The target was a DUF1566 domain-containing protein from Comamonadaceae, possibly a single domain of it: MKVHPNTLPAVLPAFGSVIAGQGGMLAAILRGPIVDGIEQPPFALLVSDATEGEFEDIAWGEYGKDVPGTSSRTDGKANTEAMALTNCPAALRVRELVIDGHSDWYLPSLGELNSAAANVPELFSTEDYYWTSTQHSRLTAFVQDFEDGNSTWGDKGGERRVRAFRRTPLDALTT

The starting binder was a nanobody (VHH): EVQLVESGGGLVQAGGSLRLSCVASGIPFLSYFMAWYRQPPGNERDWVATIDKKQTNYADSVKGRFTVSRDNAKNTLYLQMNSLEPEDTATYYCWDPQREIWGQGTLVTVSS

The two are predicted to dock like this:
Amino acid sequence: MKVHPNTLPAVLPAFGSVIAGQGGMLAAILRGPIVDGIEQPPFALLVSDATEGEFEDIAWGEYGKDVPGTSSRTDGKANTEAMALTNCPAALRVRELVIDGHSDWYLPSLGELNSAAANVPELFSTEDYYWTSTQHSRLTAFVQDFEDGNSTWGDKGGERRVRAFRRTPLDALTT
Amino acid sequence: EVQLVESGGGLVQAGGSLRLSCVASGIPFLSYFMAWYRQPPGNERDWVATIDKKQTNYADSVKGRFTVSRDNAKNTLYLQMNSLEPEDTATYYCWDPQREIWGQGTLVTVSS
Repeated sequence: MKVHPNTLPAVLPAFGSVIAGQGGMLAAILRGPIVDGIEQPPFALLVSDATEGEFEDIAWGEYGKDVPGTSSRTDGKANTEAMALTNCPAALRVRELVIDGHSDWYLPSLGELNSAAANVPELFSTEDYYWTSTQHSRLTAFVQDFEDGNSTWGDKGGERRVRAFRRTPLDALTT
Repeated sequence: EVQLVESGGGLVQAGGSLRLSCVASGIPFLSYFMAWYRQPPGNERDWVATIDKKQTNYADSVKGRFTVSRDNAKNTLYLQMNSLEPEDTATYYCWDPQREIWGQGTLVTVSS
């Protein structure tokens, strides 16, 4: 009999609900990445509580500098690791967090933050744009607006909000 | 064709003020994101200020002295520069990050 690693749990928590012991709230369920031609299991995307994991007035990175390895629209963890190698403030700020014993926080990709905007827009401020970890050019990076749900690219010279996310296996949602 | 044309540069004494304008043509209105940059002589282009529909942001070196604003009816971006210092000497550029276009620049020279 085959184990079903891509099977969703029979009962999922509501989007926006606190996931006990995991440091945040359920923002999305996302497809696993394809690794060597094999789709990995789906995972839960968790958003940190704003009081612990949201910061204002953060630069994305150094103005005018291309940051290699930050073009993924779906893999914010990989983008954040690449940003941290070049000391991008937005990545360093979220990477230093320890919330509920977890230290694997990262800056979401464009696609990850879009998913949160679709599912849990009420958990975010409408006062400012949020940075994603997805670079658009050496001068610009993608941002998410929660007032109207639009995403676009903004000038890296600006300072914007960042919100920490993490991933967890789906079985952590039911334990 | 979309063009950005800056004006209002010139020579000014330290402590003085200038107001730069950037007029956009070929579009019905300015992009939501607009920015000012400057290139000091012999240096790379540095960020000065950004305006979007929610807020304005400034480089630390100009905060409190410079104000970015816009008039959408005239398709014009402004930079009000007060308390100018010799270190503010640069060519000032208007930047539309979404269309990825620069203006041609306007020179500001601040004498001591």

The site combined target strand residues, including D145 and T152 to D155, with loops carrying Y63, Y129, L139, R160 and the acidic D128, E147 and D148. The binder's CDR2 faced the charged region around target Y129, CDR3 lay against target L139 and T152 to D155, and framework residues Y37 and W47 met target Y63. Numbering is sequential along each chain and follows no antibody scheme. All structures and effects on binding were computed, and none was measured.

The first variant changed T to P at position 56, a CDR2 residue with no stable contact to the target. Predicted binding was weaker than for the starting design, which remained the parent sequence, meaning the best design so far. Proline made no stable contact either, so the contacts did not explain the loss, although its ring may have constrained the loop.

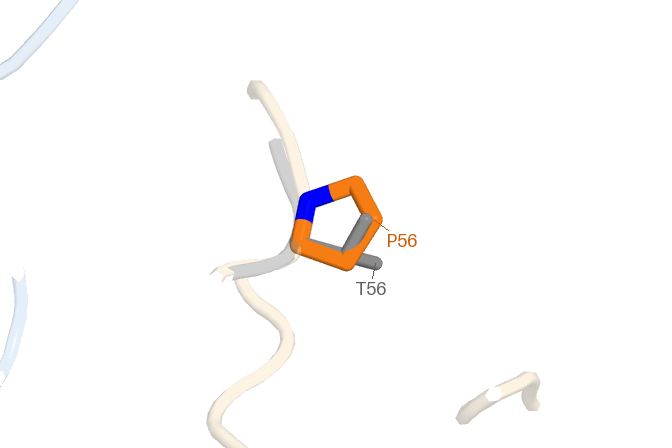
T to P at position 56, with the old side chain in gray and the new in orange; target residues, blue in the close-ups, are too distant to appear here. Dashes in these pictures mark polar contacts in a single prediction; the text goes by what most predictions agree on, which may be fewer bonds.

Binder K53, also in CDR2, formed salt bridges with target D145 and D148. Mutating K to R at position 53 left predicted binding essentially unchanged, and the parent sequence was kept. Arginine preserved these bridges and added a hydrogen bond to target Y129, suggesting that either long, positive side chain suited this acidic patch.

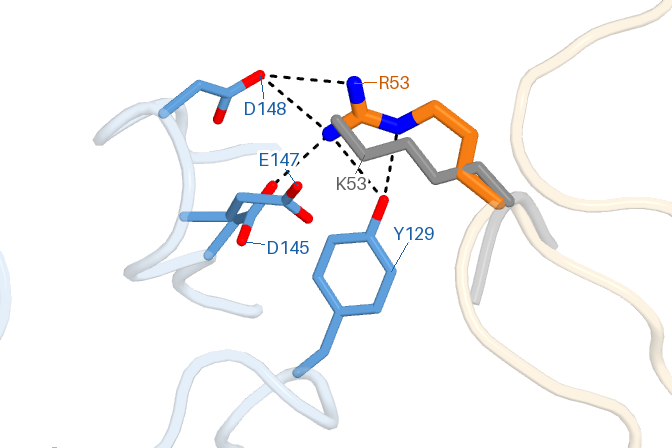
K to R at position 53, beside target Y129, D145, E147 and D148.

One variant combined D to N at position 52 in CDR2 with Q to L at position 98 in CDR3. Binder D52 had rested against target Y129 and formed a salt bridge with R160, while binder Q98 had hydrogen-bonded to target T152 and lain against W153. The pair greatly underperformed in silico and was dropped. The binder could no longer be placed reliably. Losing the charge at 52 or the amide at 98 could have been responsible, but the effects were not separated.

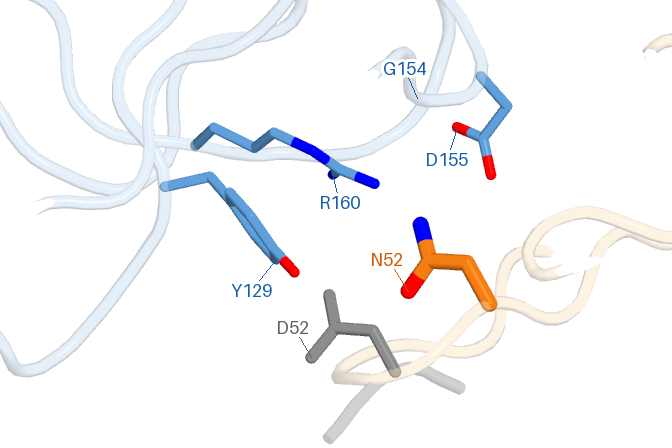
D to N at position 52, with target Y129, G154, D155 and R160.

Next came Q to M at position 98 alone, again replacing the glutamine that engaged target T152 and W153. Predicted binding was reduced, so Q98 stayed. Methionine only grazed those residues, and probably could not substitute for the hydrogen bonding of an amide despite its similar length.

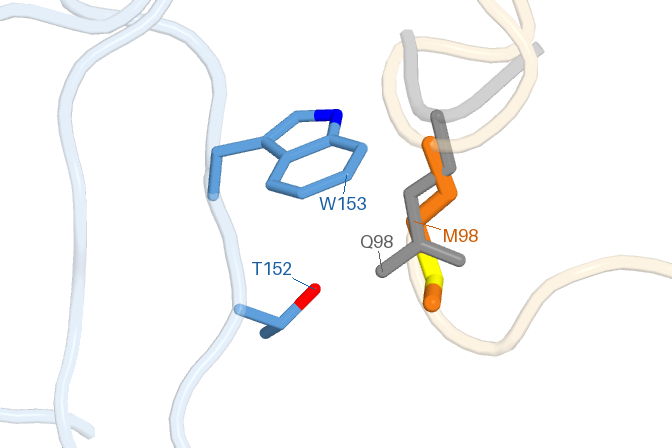
Q to M at position 98, next to target T152 and W153.

Mutating K to V at position 53 replaced the lysine paired with target D145 and D148. The modelled interaction became far weaker, and valine was rejected. No dependable bound arrangement emerged. A short, uncharged side chain presumably offered these carboxylates nothing in place of the lysine.

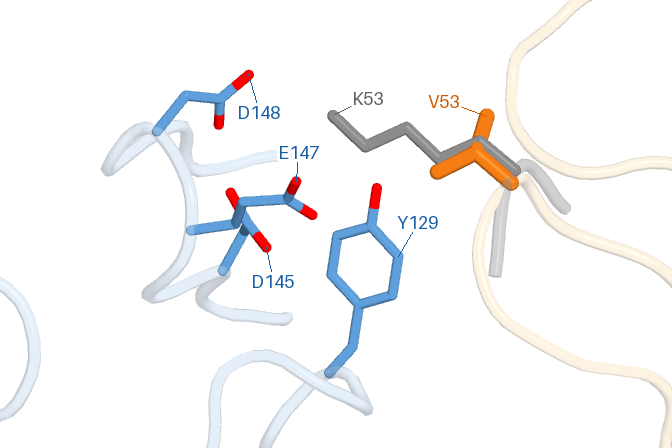
K to V at position 53, near target Y129, D145, E147 and D148.

The aspartate that lay against target Y129 and paired with R160 was changed from D to Y at position 52. Predicted binding was much weaker, and the parent sequence stood. The bound arrangement was too uncertain for the tyrosine's contacts to be read. A bulky, neutral ring could not form the salt bridge to target R160, and it may also have crowded the space beside Y129.

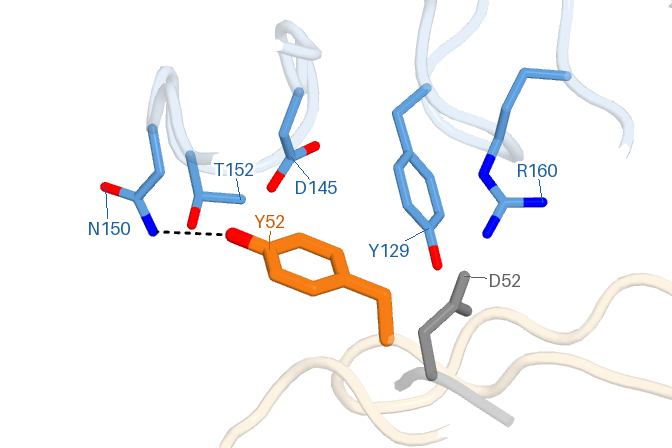
D to Y at position 52, among target Y129, D145, N150, T152 and R160.

The binder's partner for target D145 and D148 was then changed from K to W at position 53. This was predicted to impair binding severely, and lysine was retained. The placement of the binder was uncertain. Since small and large hydrophobic residues both fared badly while arginine was tolerated, positive charge seemed to matter here in this parent sequence.

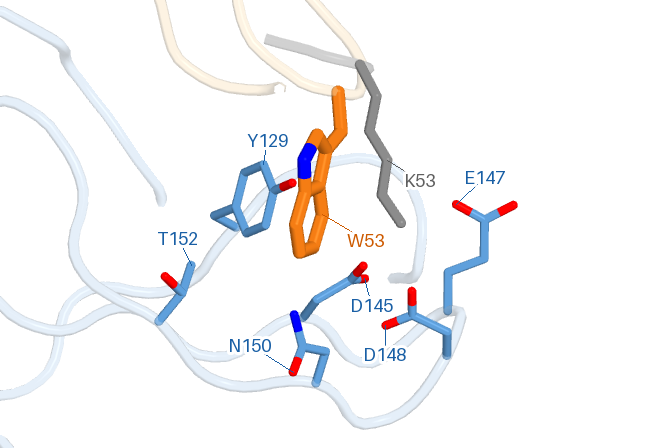
K to W at position 53, with the variant laid onto the parent's pose near target Y129, D145, E147, D148, N150 and T152.

Another variant changed D to I at position 52, exchanging the neighbour of target Y129 and R160 for a branched hydrocarbon. It underperformed in silico by a wide margin and was discarded. No trustworthy complex was obtained. Isoleucine is considerably smaller than tyrosine, so bulk alone was an unlikely explanation for both results. The more plausible common cause was removal of the carboxylate that paired with target R160.

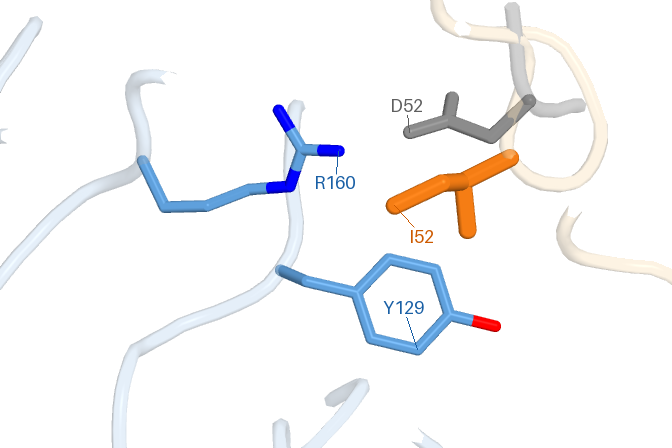
D to I at position 52, beside target Y129 and R160.

In CDR1, binder F33 sat against target Y129, T152, G154 and R160. Mutating F to Y at position 33 added a hydroxyl to that ring. Predicted binding was sharply reduced, so phenylalanine stayed. The tyrosine lay instead along target W153, G154 and D155, and hydrogen-bonded to both the side chain and the backbone of D155. Binder W47 also came into contact with target D155 and hydrogen-bonded to it, while the hydrogen bonds from binder W95 to target D155 and from binder Q98 to target T152 disappeared. The hydroxyl's need for a polar partner may have drawn the ring away from target Y129 and R160 and disturbed its neighbours.

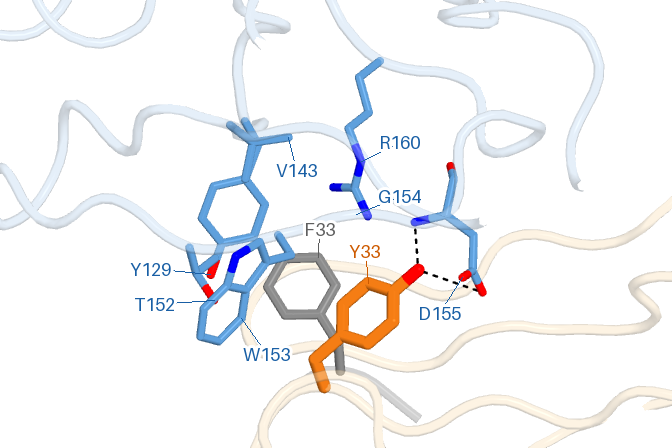
F to Y at position 33, with target Y129, V143, T152 to D155 and R160.

Binder K54 in CDR2 formed salt bridges with target D145 and E147, hydrogen-bonded to the backbone of T126 and lay against D128 and Y129. With K to N at position 54, the modelled interaction got much weaker, and the mutation was not kept. The variant had no reliable position on the target. Asparagine lacks the charge and was probably too short to reach the partners that lysine had linked together.

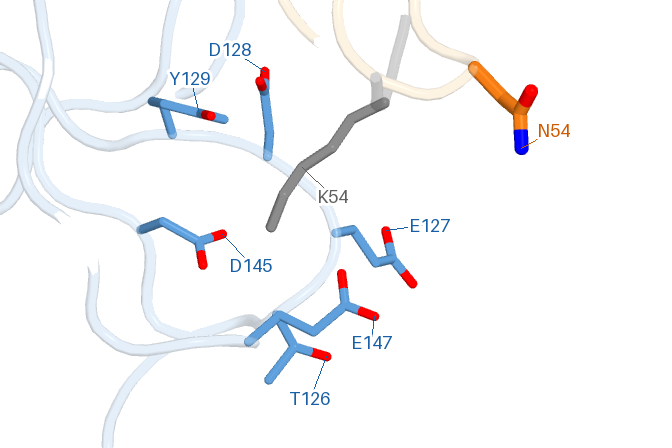
K to N at position 54, near target T126 to Y129, D145 and E147.

The adjacent CDR2 residue, a glutamine that only brushed target D128, E159 and R160, was changed from Q to R at position 55. Predicted binding was stronger, and this variant became the parent sequence. Arginine formed salt bridges with target D57 and D128 and rested against the latter. Binder D52 now also lay near the like charge of target D128. The gain probably came from placing a long, positive side chain between carboxylates that glutamine had left largely unused, which apparently outweighed any repulsion.

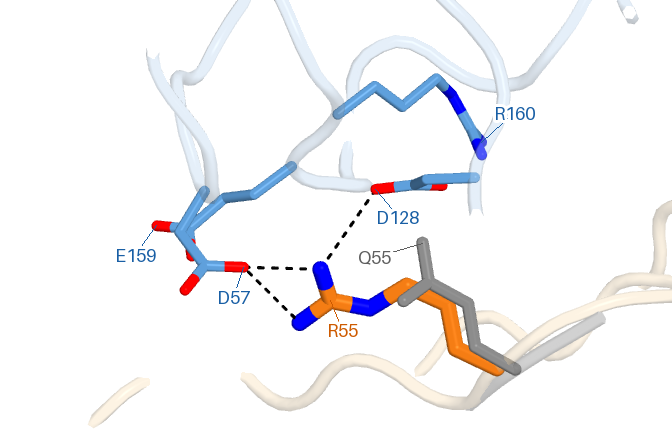
Q to R at position 55, with target D57, D128, E159 and R160.

On the parent sequence carrying R55, the next mutation was P to I at position 97 in CDR3. The proline had touched target D155 and made a hydrogen bond through its own backbone to target W153. The variant outperformed its parent in silico and was carried forward. Isoleucine lay against target G154 and D155, without the hydrogen bond. Elsewhere, binder R45 met target Y63 and binder W95 met target T140. Binder K53 lost its salt bridge to target D145, binder W95 its hydrogen bond to target D155, and binder W102 its contact with target L139. A larger nonpolar side chain may have covered the strand more fully at the glycine, although the wider rearrangement made a single cause hard to assign.

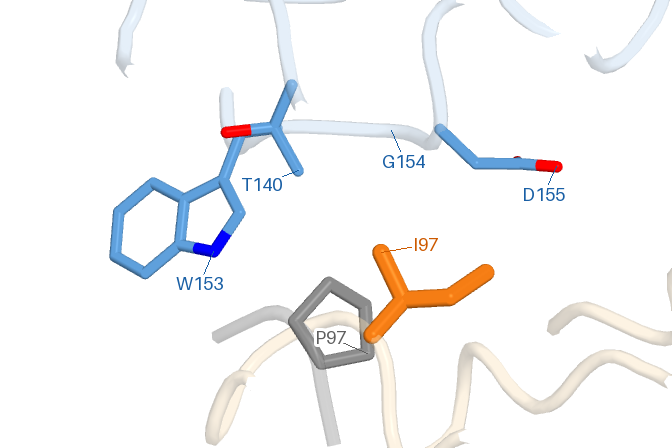
P to I at position 97, next to target T140, W153, G154 and D155.

Binder Y32 in CDR1 had no lasting contact with the target. Changing Y to S at position 32 made no appreciable difference to predicted binding, and tyrosine was kept. Serine did not engage the target either, consistent with a position that contributed little to the interface.

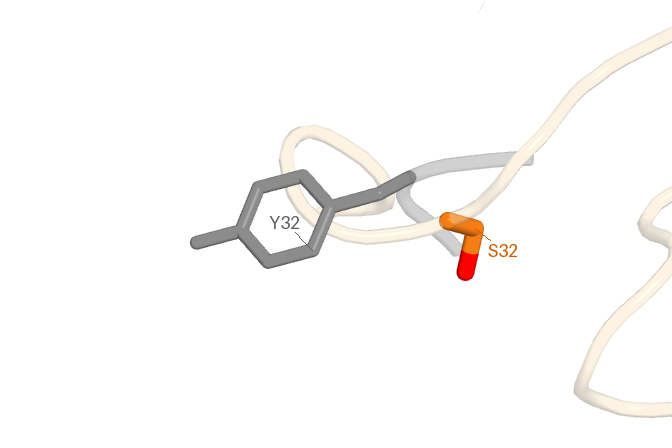
Y to S at position 32, with no target residue near enough to be drawn.

Two CDR2 mutations were then made together, D to S at position 52 and R to F at position 55. Binder D52 had paired with target R160, touched Y129 and sat near the like charge of D128, while binder R55 had bridged target D57 and D128. The combination was predicted to impair binding heavily, and neither mutation was retained. Serine scarcely reached target Y129, and phenylalanine lay against target D128, Y129 and R160. Packing between binder Y37 and target D155, and between binder K54 and target D145, was also lost. The ring apparently could not make up for the missing salt bridges, though the share due to each mutation was unknown.

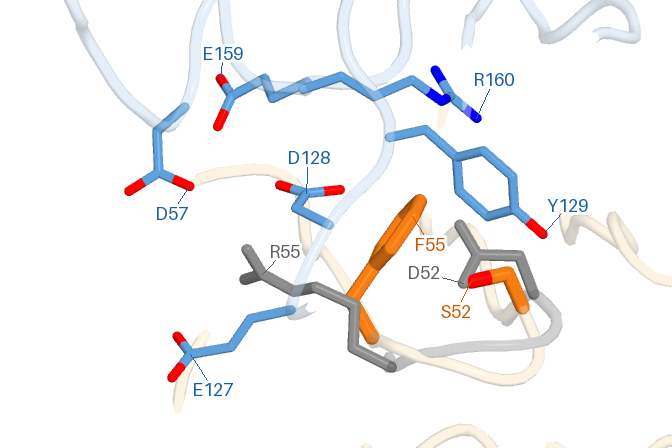
R to F at position 55 and D to S at position 52, with target D57, E127 to Y129, E159 and R160.

Mutating K to H at position 54 replaced the lysine that ran along target T126 to Y129, hydrogen-bonded to the T126 backbone and paired with D145 and E147. Predicted binding was about the same, so the parent sequence kept lysine. Histidine fitted against target E127, D128, Y129, D145 and E147 and hydrogen-bonded to D145. Contacts shifted elsewhere too: binder D46 hydrogen-bonded to target Y63, and binder W47 and T50 engaged target D155, while binder Y37, R45 and W47 each lost some packing. Histidine may have filled this polar site well enough to offset the lost salt bridges where the smaller asparagine had not, although the two were tried on different parent sequences.

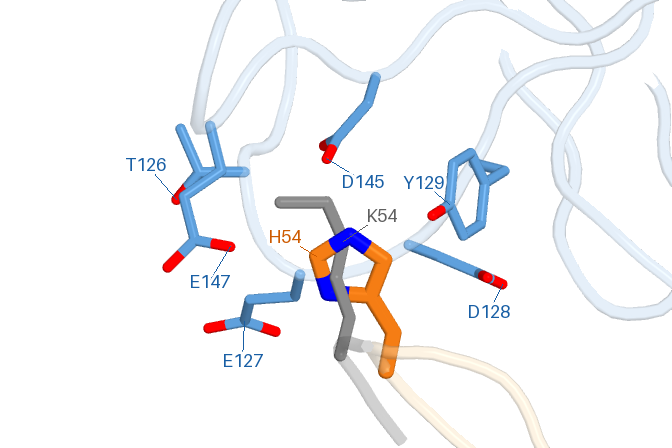
K to H at position 54, beside target T126 to Y129, D145 and E147.

Another CDR2 variant combined T to N at position 56 with N to S at position 57. Binder T56 had no stable target contact, whereas binder N57 by now hydrogen-bonded to target D57 and to the backbone of target E159. Predicted binding was improved, and both mutations entered the parent sequence. Binder N56 remained clear of the target, and binder S57 only skimmed target E159. Binder R55 picked up a hydrogen bond to the backbone of target E159, while binder K53 lost its salt bridge to target D148 and binder K54 some packing against target D145. The smaller serine may have made room for R55, but neither mutation was tested alone.

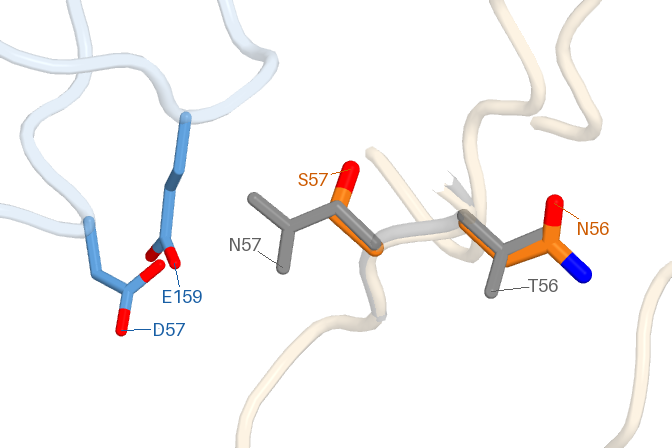
N to S at position 57 and T to N at position 56, near target D57 and E159.

In this parent sequence, binder F33 lay against target Y129, V143, T152, G154 and R160. When it was changed from F to R at position 33, the modelled interaction got weaker, and the variant was set aside. Arginine touched and hydrogen-bonded to target Y129 and also bonded to the backbone of W153, but it placed a positive charge near target R160. Binder K53 regained its salt bridge to target D148, whereas binder Q98 lost a backbone hydrogen bond to target W153 and binder E100 lost those to target S137 and T140. Repulsion from R160 and a loosened CDR3 were plausible reasons for the decline.

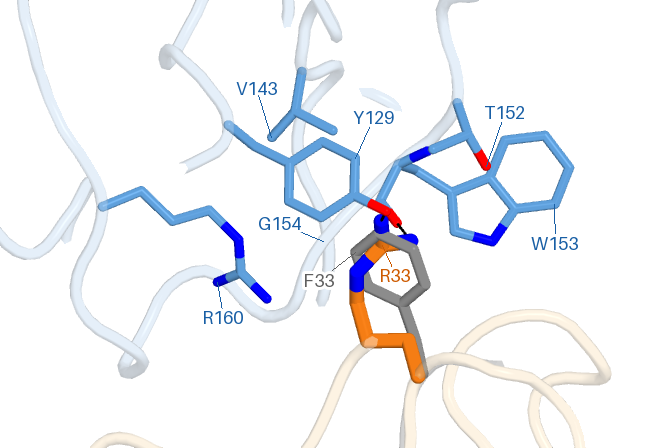
F to R at position 33, among target Y129, V143, T152 to G154 and R160.

The same ring, in contact with target Y129, V143, T152, G154 and R160, was replaced by mutating F to T at position 33. This variant performed on a par with its parent in silico, and phenylalanine remained. Threonine made only glancing contact with target D155 and R160. Binder K53 paired again with target D148 and binder I97 reached target W153, while binder Q98 lost a backbone hydrogen bond to target W153 and binder E100 lost its bond to target T140. The contacts did not fully explain why losing the ring cost so little. A small, neutral residue may simply have avoided the disturbances caused by tyrosine and arginine.

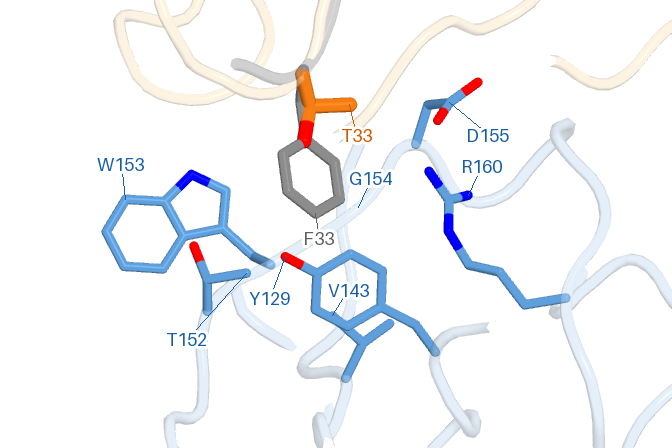
F to T at position 33, with target Y129, V143, T152 to D155 and R160.

The best design overall carried Q to R at position 55, T to N at position 56, N to S at position 57 and P to I at position 97. Its predicted binding was far stronger than that of the starting nanobody, and its interface was modelled with confidence.

Its sequence was: EVQLVESGGGLVQAGGSLRLSCVASGIPFLSYFMAWYRQPPGNERDWVATIDKKRNSYADSVKGRFTVSRDNAKNTLYLQMNSLEPEDTATYYCWDIQREIWGQGTLVTVSS

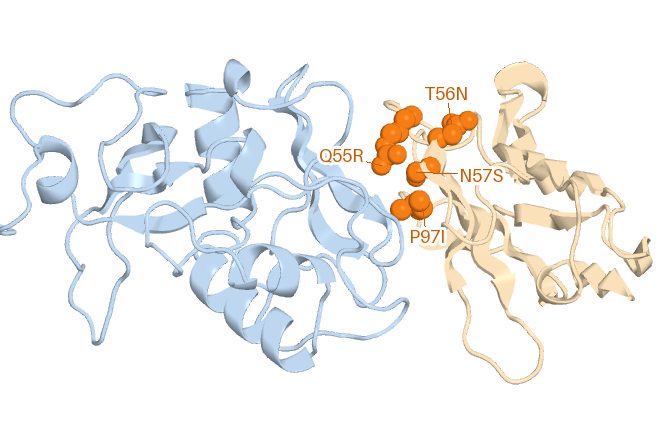
The whole final complex, with the target in pale blue, the binder in pale orange and the side chains that differ from the start as orange spheres.

Taken together, the predictions favored a CDR2 whose charges complemented the target. That meant aspartate at binder position 52 for target R160, arginine at 55 for target D57 and D128, and lysine at 54 for target D145 and E147, with histidine a comparable alternative there. Lysine or arginine was preferred at binder position 53 in the starting design, although its salt bridges were absent from the final one. Binder N56 and S57 were favored as a pair.

In CDR3, the predictions favored a nonpolar isoleucine at 97 over target G154 and D155, and a hydrogen-bonding glutamine at 98 for target T152 and W153. Binder position 33 accepted phenylalanine or threonine. Binder Y37, R45, W47, T50, W95, E100 and W102 also contributed to the modelled interface, but were never varied. The changes that the predictions disfavored were neutral replacements for D52, hydrophobic residues at 53, asparagine at 54, proline at 56, methionine at 98, and tyrosine or arginine at 33.